# Reading a minibinder's interface with a DUF429 protein

The starting design is a helical minibinder of 76 residues that lays its first helix across its target, a DUF429 domain-containing protein. Its opening loop and second helix also meet the target.

Target sequence: MKVIGIDLAGKPKNPTGVYILNKEKRGLVLYTDEEILEVVRRENPDLIAIDAPFQMPKSGWWRDSDLALKKAGFRPLSPKFPGMQPLVRRAERLLKLLKPYRVIEVFPRATEKILGLQKAERANQHIYDAMLCALTGKAYLEGKYRALGKQRIIIPL

Starting binder sequence: MPPFSAESPDDMRFFKKLMGFIFDSMDLQGIEELDDKLAKNRQKMKDDLKAQFPLESVRELLLTLARKYFKEVQAQ

The predicted pose of the binder on its target:
């Protein structure tokens, strides 16, 4: 079982965390979509778990899944928020390029709280958040998850 | 959902992530440019934050905190 977790940045100039969860466990900081795609194709994972909204809401500020996260006690950013819109557009493009890989949307702050994890002081924040995404993907493959709302944001049990 | 609190580590982590996105979209050259944009765009920034923070007193606090933590927020 190999899972890739991605803490996606809104722009390629900003660091994206990537975590390869298998026997060897490896974290990377990448920037461009081409770099991300190269790693995915090289590793050939069973699942990819991404921290980014996969679409804009149909109306208003919130997707049904965002409201479900809020009801569960978490604070998602609205996909319509100006700084989030480049992230959503990038995620939409990546999802097309990642076919036929299996991809899920995750929320790593929920995973961190549910699993009782915290980042080591000196660890890279982007790699750590990508690890949380990968752990959520592992829980998904093991059937130990909740799918929140119509857009199915995955969090672990 | 409890109201935003500057004393909450989880809320402050959320705040820093939010401001990271805002600052990145502004393409800032430094704190002087931040001060200029905050002065010129304060009401618009508060309006943009309404979906996340309905209370005006919280939005005012967040803009005050943004300047204070500019370097830390930009690092996220």
């Amino acid at each position: 079982m190999k899972v890739i977790g991605i803490d996606l940045a809104g722009k390629p100039k900003n660091p994206t965390g990537v975590y390869i969860l298998n026997k060897e466990k490896r974290g990377l900081v990448l920037y461009t979509d081409e770099e991300i795609l190269e790693v995915v194709r090289r590793e050939n994972p069973d699942l990819i778990a991404i921290d980014a909204p996969f679409q804009m809401p149909k109306s208003g500020w919130w997707r049904d899944s965002d409201l479900a996260l809020k009801k569960a006690g978490f604070r998602p950013l609205s996909p319509k928020f100006p700084g989030m819109q480049p992230l959503v557009r990038r995620a939409e493009r990546l999802l097309k390029l990642l076919k036929p890989y299996r991809v899920i949307e995750v929320f790593p702050r929920a995973t961190e709280k549910i699993l009782g994890l915290q980042k080591a002081e000196r660890a890279n924040q982007h790699i750590y958040d990508a690890m949380l995404c990968a752990l959520t993907g592992k829980a998904y493959l093991e059937g130990k998850y909740r799918a929140l709302g119509k857009q199915r944001i995955i969090i672990p049990l | 959902m409890p109201p935003f609190s500057a004393e909450s580590p989880d809320d402050m982590r959320f705040f820093k992530k939010l401001m990271g996105f805002i600052f990145d979209s502004m393409d800032l050259q430094g704190i002087e440019e931040l001060d200029d944009k905050l002065a010129k765009n304060r009401q618009k920034m508060k309006d943009d934050l309404k979906a996340q923070f309905p209370l005006e007193s919280v939005r005012e606090l967040l803009l005050t905190l943004a300047r204070k933590y500019f370097k830390e927020v930009q690092a996220q």

In the middle of the interface, binder F14, L18, F21, I22 and L49 cover a largely hydrophobic patch around target L77 and F81. Charged binder residues pair with target K11, K13, D51, R75 and E112, while the second helix reaches target W61 and W62.

All structures here are predicted, and the binding outcomes are computed from them rather than measured. Each round mutates the incumbent, the best design so far, and only an improvement is carried forward.

## The face of the first helix

Round 1 makes K17Y, replacing a binder lysine that forms a salt bridge with target D51. Is the binder predicted to become less effective?

Result: Yes, less effective. The variant cannot be placed on the target with confidence. Tyrosine is bulky and uncharged, so it probably leaves the target's aspartate without a suitable partner.

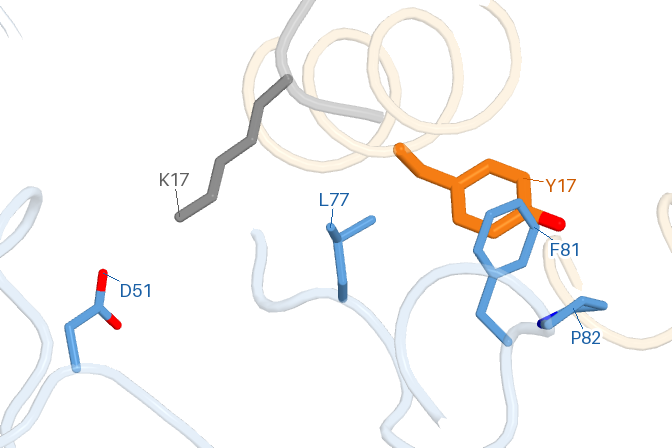
K17Y is overlaid on the earlier pose near target D51, L77, F81 and P82, with the old side chain gray, the new one orange and target residues blue. These views use one predicted model apiece and draw its polar contacts as dashes; the text goes by what most predictions agree on, which may be fewer bonds.

Round 2 combines F14W and S25M. Binder F14 rests against target R75 and L77, while S25 only grazes target K11. Does the pair disrupt the modelled association?

Result: Yes, association is disrupted, and no reliable pose emerges. Tryptophan may be too large for the space phenylalanine fills, though the methionine could also be responsible.

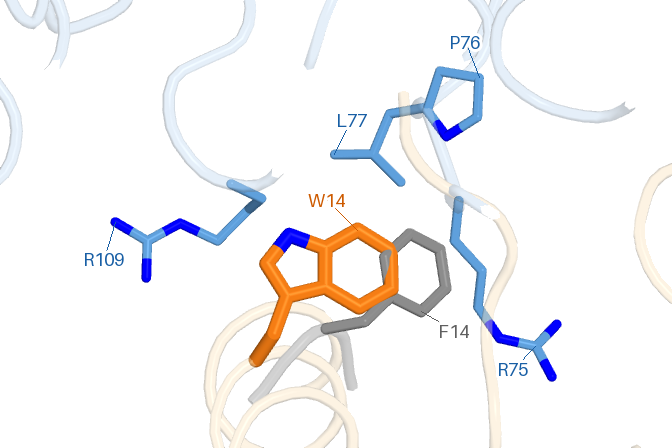
F14W is laid onto the earlier pose beside target R75, P76, L77 and R109.

Round 3 makes F21S and D24L. Binder F21 nestles among target L77, G83, M84 and L87. Binder D24 forms salt bridges with target K11 and K13 and a hydrogen bond with N14. Do these mutations make a better predicted binder?

Result: No, a worse one, with no dependable placement. Serine gives up a large hydrophobic surface, and leucine cannot pair with lysines. Either loss could explain the decline.

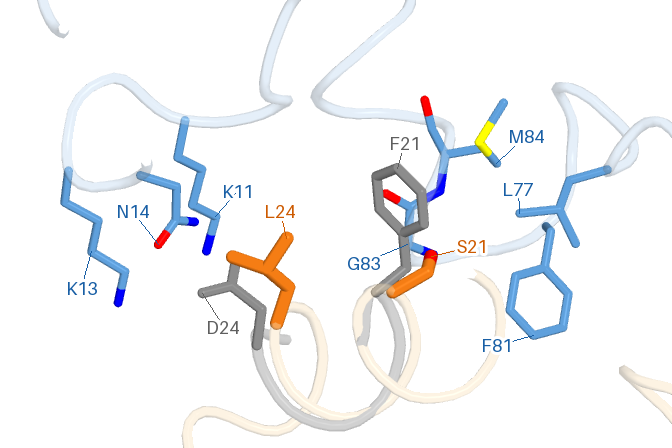
F21S and D24L appear with target K11, K13, N14, L77, F81, G83 and M84.

Round 4 makes D11T, where the binder's aspartate forms a salt bridge with target R75. In predicted binding, is this an improvement or a regression?

Result: A regression. The complex becomes uncertain. Threonine is polar but neutral, which suggests that the negative charge matters beside this arginine.

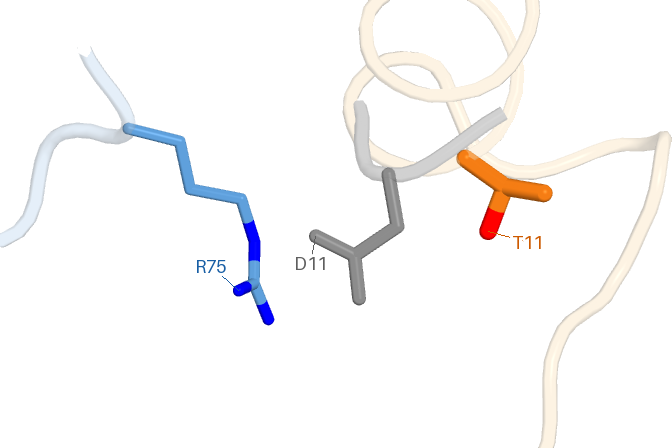
D11T is superimposed on the earlier pose next to target R75.

## The opening loop and the rim

Round 5 makes M1E in the binder's opening loop, where methionine lies against target G73 and R75. Does it leave computed binding unchanged?

Result: Yes, essentially unchanged. Binder E1 forms salt bridges with target K70 and R75, but the backbone hydrogen bond from binder P2 to target R75 disappears. Gains and losses may cancel, and the starting design remains the incumbent.

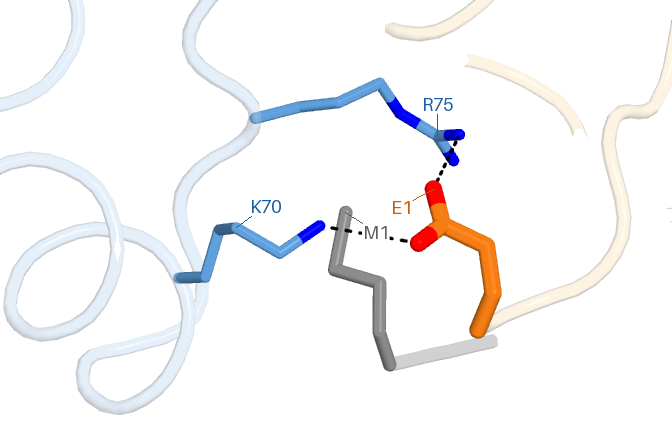
M1E is shown with target K70 and R75, the old binder laid onto the new pose.

Round 6 pairs P2A with D27I. Binder P2 makes that backbone bond to target R75, and D27, on the first helix, brushes target K13. Is the binder expected to become less effective?

Result: Yes, less effective, and its position on the target is unresolved. Losing proline may loosen the loop, while isoleucine removes a negative charge near a lysine. The two effects cannot be separated here.

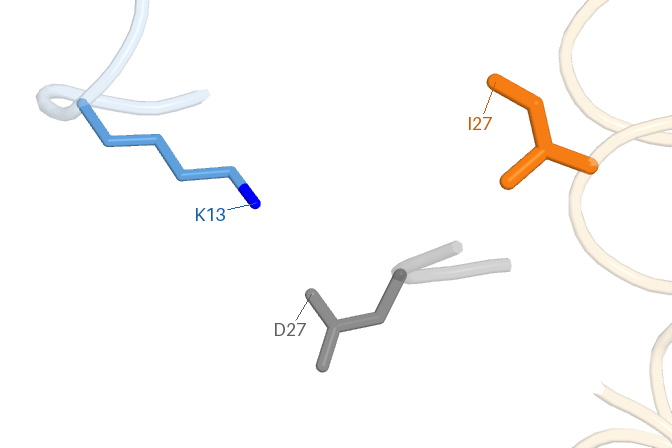
D27I is overlaid on the earlier pose beside target K13.

Round 7 makes M1R and A51L. Binder M1 touches target G73 and R75, and A51, on the second helix, sits against target W61. Do the mutations disrupt the predicted association?

Result: Yes, association is disrupted, with no convincing arrangement of the chains. Arginine may be repelled by target K70 and R75, which accommodate glutamate in round 5, but the leucine may contribute too.

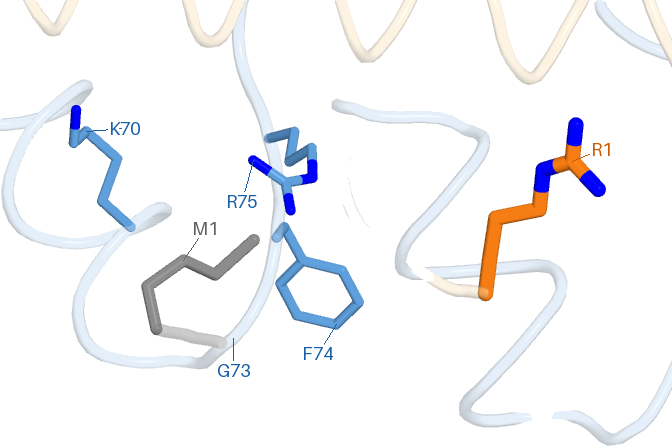
M1R is placed on the earlier pose near target K70, G73, F74 and R75.

Round 8 makes D24W alone, replacing the binder aspartate that engages target K11, K13 and N14. Does this make a better binder in the prediction?

Result: No, a worse one, lacking a trustworthy pose. Together with round 3, this suggests that the lysine-bearing target loop prefers a small acidic partner to a hydrophobic one.

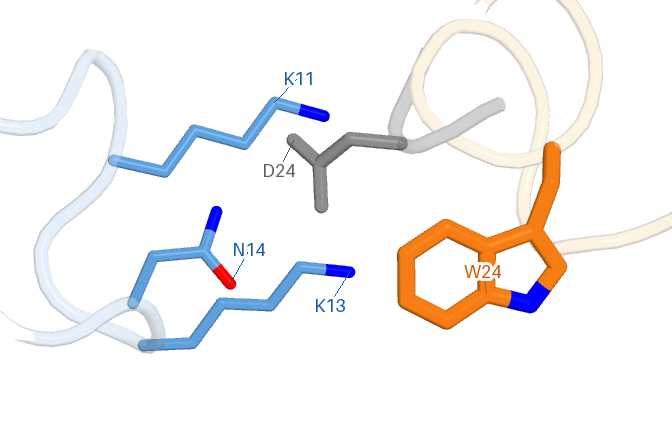
D24W is laid onto the earlier pose with target K11, K13 and N14.

## The second helix

Round 9 makes D48A. The binder's aspartate has only glancing contact with target W61, F81 and P82. Is the variant a predicted improvement or a regression?

Result: An improvement, and it becomes the incumbent. Binder A48 settles against those same residues. Binder S25 and M45 now meet target P82, and binder Q52 hydrogen-bonds to the backbone of target S78. Burying a charge against nonpolar rings is costly, so a small, helix-friendly alanine probably lets the surfaces close together.

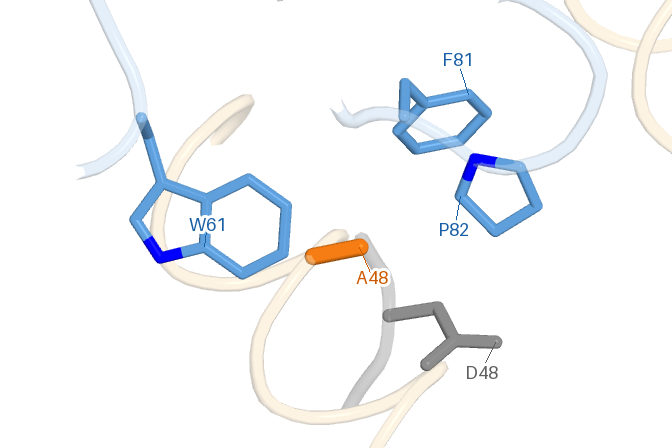
D48A is shown among target W61, F81 and P82.

Round 10 makes L49A next door, shortening a binder leucine that leans on target F81. Does modelled binding stay unchanged?

Result: No, it falls sharply, and the binder has no clear placement. Alanine likely cannot reach the ring that leucine covers. Adjacent positions can need quite different side-chain sizes.

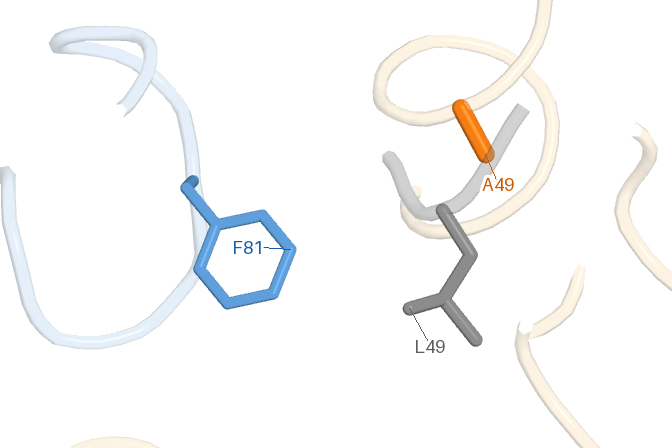
L49A is superimposed on the earlier pose beside target F81.

## Around the target's arginines

Round 11 makes P3K in the opening loop, where the binder's proline scarcely contacts target R75. Is the binder predicted to become less effective?

Result: Yes, far less effective, with no reliable complex. So faint a contact does not explain the loss. Proline may hold the loop in shape, or lysine may be unwelcome near the arginine.

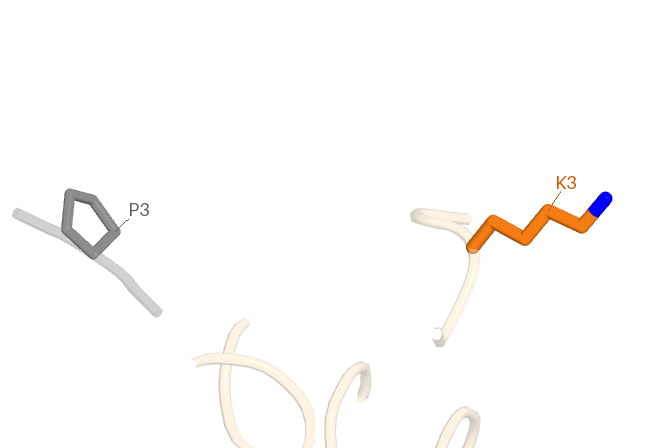
P3K is overlaid on the earlier pose, with no target residue close enough to draw.

Round 12 makes R13M on the first helix. Binder R13 forms a salt bridge with target E112 and lies against target R109 despite their like charges. Does the mutation disrupt the computed association?

Result: Yes, severely, and the pose is left in doubt. Methionine removes any repulsion, but it also removes the salt bridge, which appears to matter more.

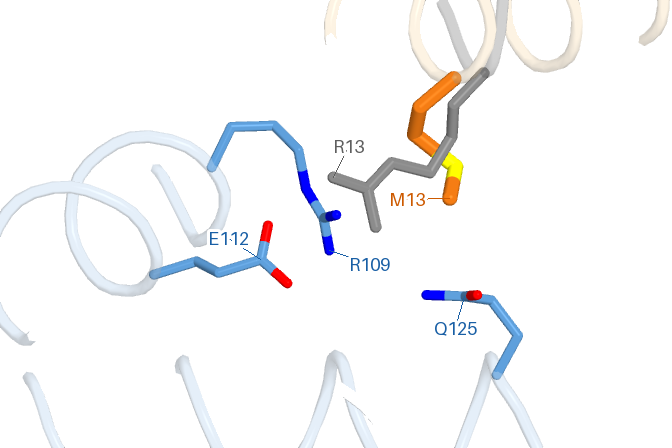
R13M appears with target R109, E112 and Q125.

Round 13 makes V58E on the binder's third helix, where valine has no consistent contact with the target. Does it make a better predicted binder?

Result: Yes, it does, and V58E joins D48A in the incumbent. Binder E58 just reaches target R75, and binder F4 now rests against that arginine. Charge attraction or a shift in the opening loop may help, although E58 shows no salt bridge.

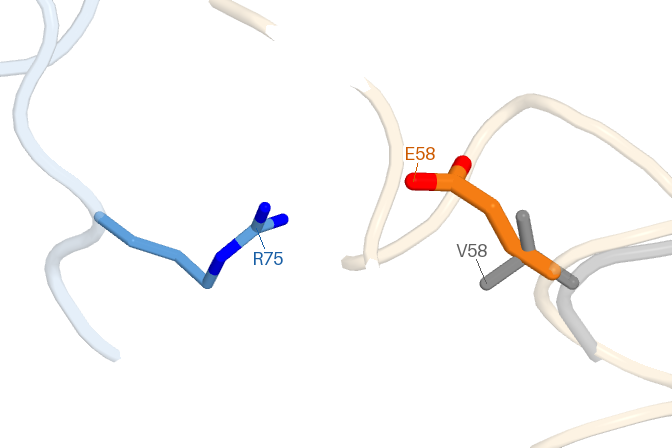
V58E is shown with target R75.

Round 14 combines R13K and L18Y. Binder R13 contacts target R109 and E112, while binder L18 fits against target L77 and F81. In modelled binding, is this an improvement or a regression?

Result: A large regression. Binder K13 keeps the salt bridge to target E112 and stays near R109, but no longer packs against it. Binder Y18 retains target F81 but loses L77, and binder A48 loses target P82. The larger, more polar tyrosine may unsettle the hydrophobic centre, though the lysine could share the blame.

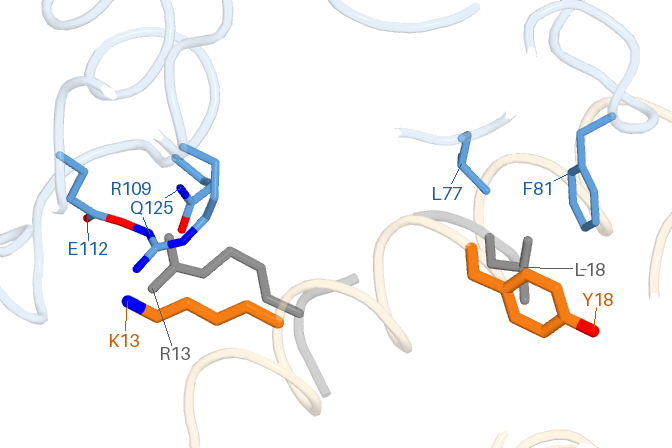
R13K and L18Y appear with target L77, F81, R109, E112 and Q125.

## The flanks of the first two helices

Round 15 makes L28D and A51M. Binder L28, on the first helix, has no lasting target contact, and binder A51 touches target W61. Does the pair leave predicted binding unchanged?

Result: No, it goes up, and both mutations enter the incumbent. Binder D28 forms a salt bridge with target K11, while binder M51 keeps the contact with target W61. Binder K44 takes over from M45 against target P82. The new charge pair is a plausible cause, but neither mutation is tested alone.

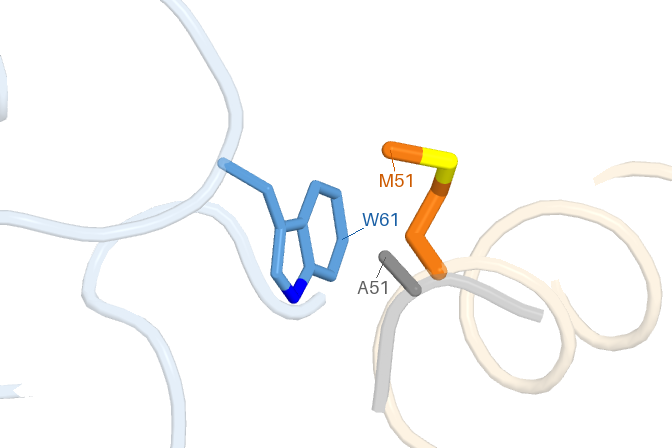
A51M is shown beside target W61.

Round 16 makes K44E and M51A on the second helix. Binder K44 lies against target P82, and binder M51 against target W61. Is the binder expected to become less effective?

Result: No, far more effective, and this variant becomes the incumbent. Binder E44 and A51 keep those same partners. Binder M45 returns to target P82, binder D47 meets target W61, and binder D24 rests against target K11 again. Glutamate may suit a site rich in positive charges, or alanine may allow a closer fit. E44 forms no salt bridge, and the contacts do not settle which mutation matters more.

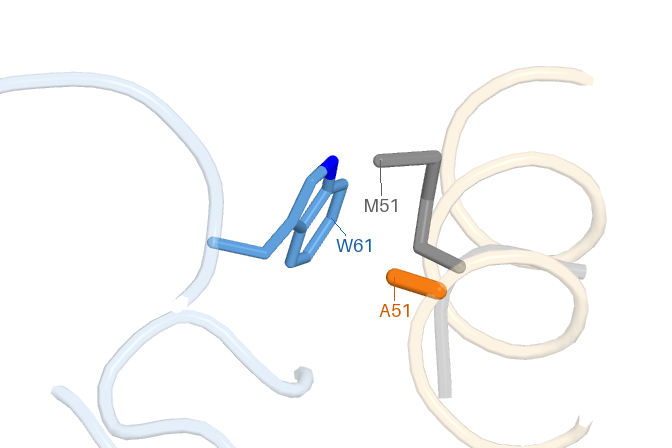
M51A is shown beside target W61.

## The whole interface

The round 16 design is the best overall and is predicted to bind far better than the start. It carries L28D, K44E, D48A and V58E, with position 51 back at alanine.

Final binder sequence: MPPFSAESPDDMRFFKKLMGFIFDSMDDQGIEELDDKLAKNRQEMKDALKAQFPLESERELLLTLARKYFKEVQAQ

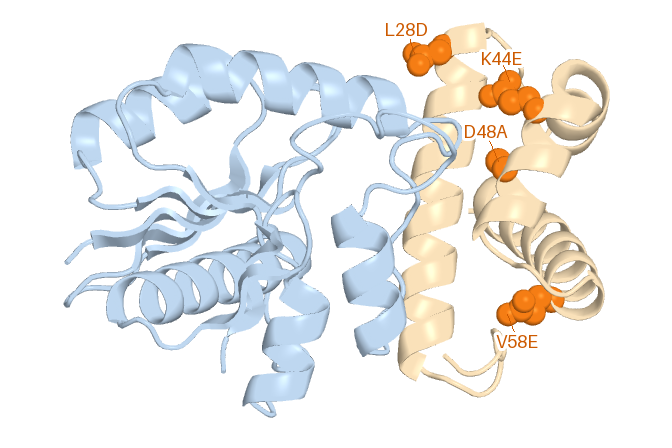
The final complex shows the target in pale blue, the binder in pale orange and the side chains that differ from the start as orange spheres.

The predictions favor a closely fitted hydrophobic centre, with binder F14, L18, F21, I22 and L49 covering the patch around target L77 and F81. Position 49 does much better with leucine than alanine, whereas position 48 prefers alanine to aspartate. Alanine also suffices at 51. Variants with larger aromatics at 14 or 18, or serine at 21, fare worse, although each carries a second mutation.

Around that centre, the predictions favor complementary charges: binder K17 for target D51, binder R13 for target E112, and binder D11 for target R75. In the final model, binder D24, D27 and D28 engage target N14, K13 and K11, respectively. Glutamate helps at binder position 58 and may help at 44. The modelled results argue for keeping the opening loop's prolines, especially P3, and against neutralizing the salt bridges or offering hydrophobic side chains in place of the acids that face the target's lysines.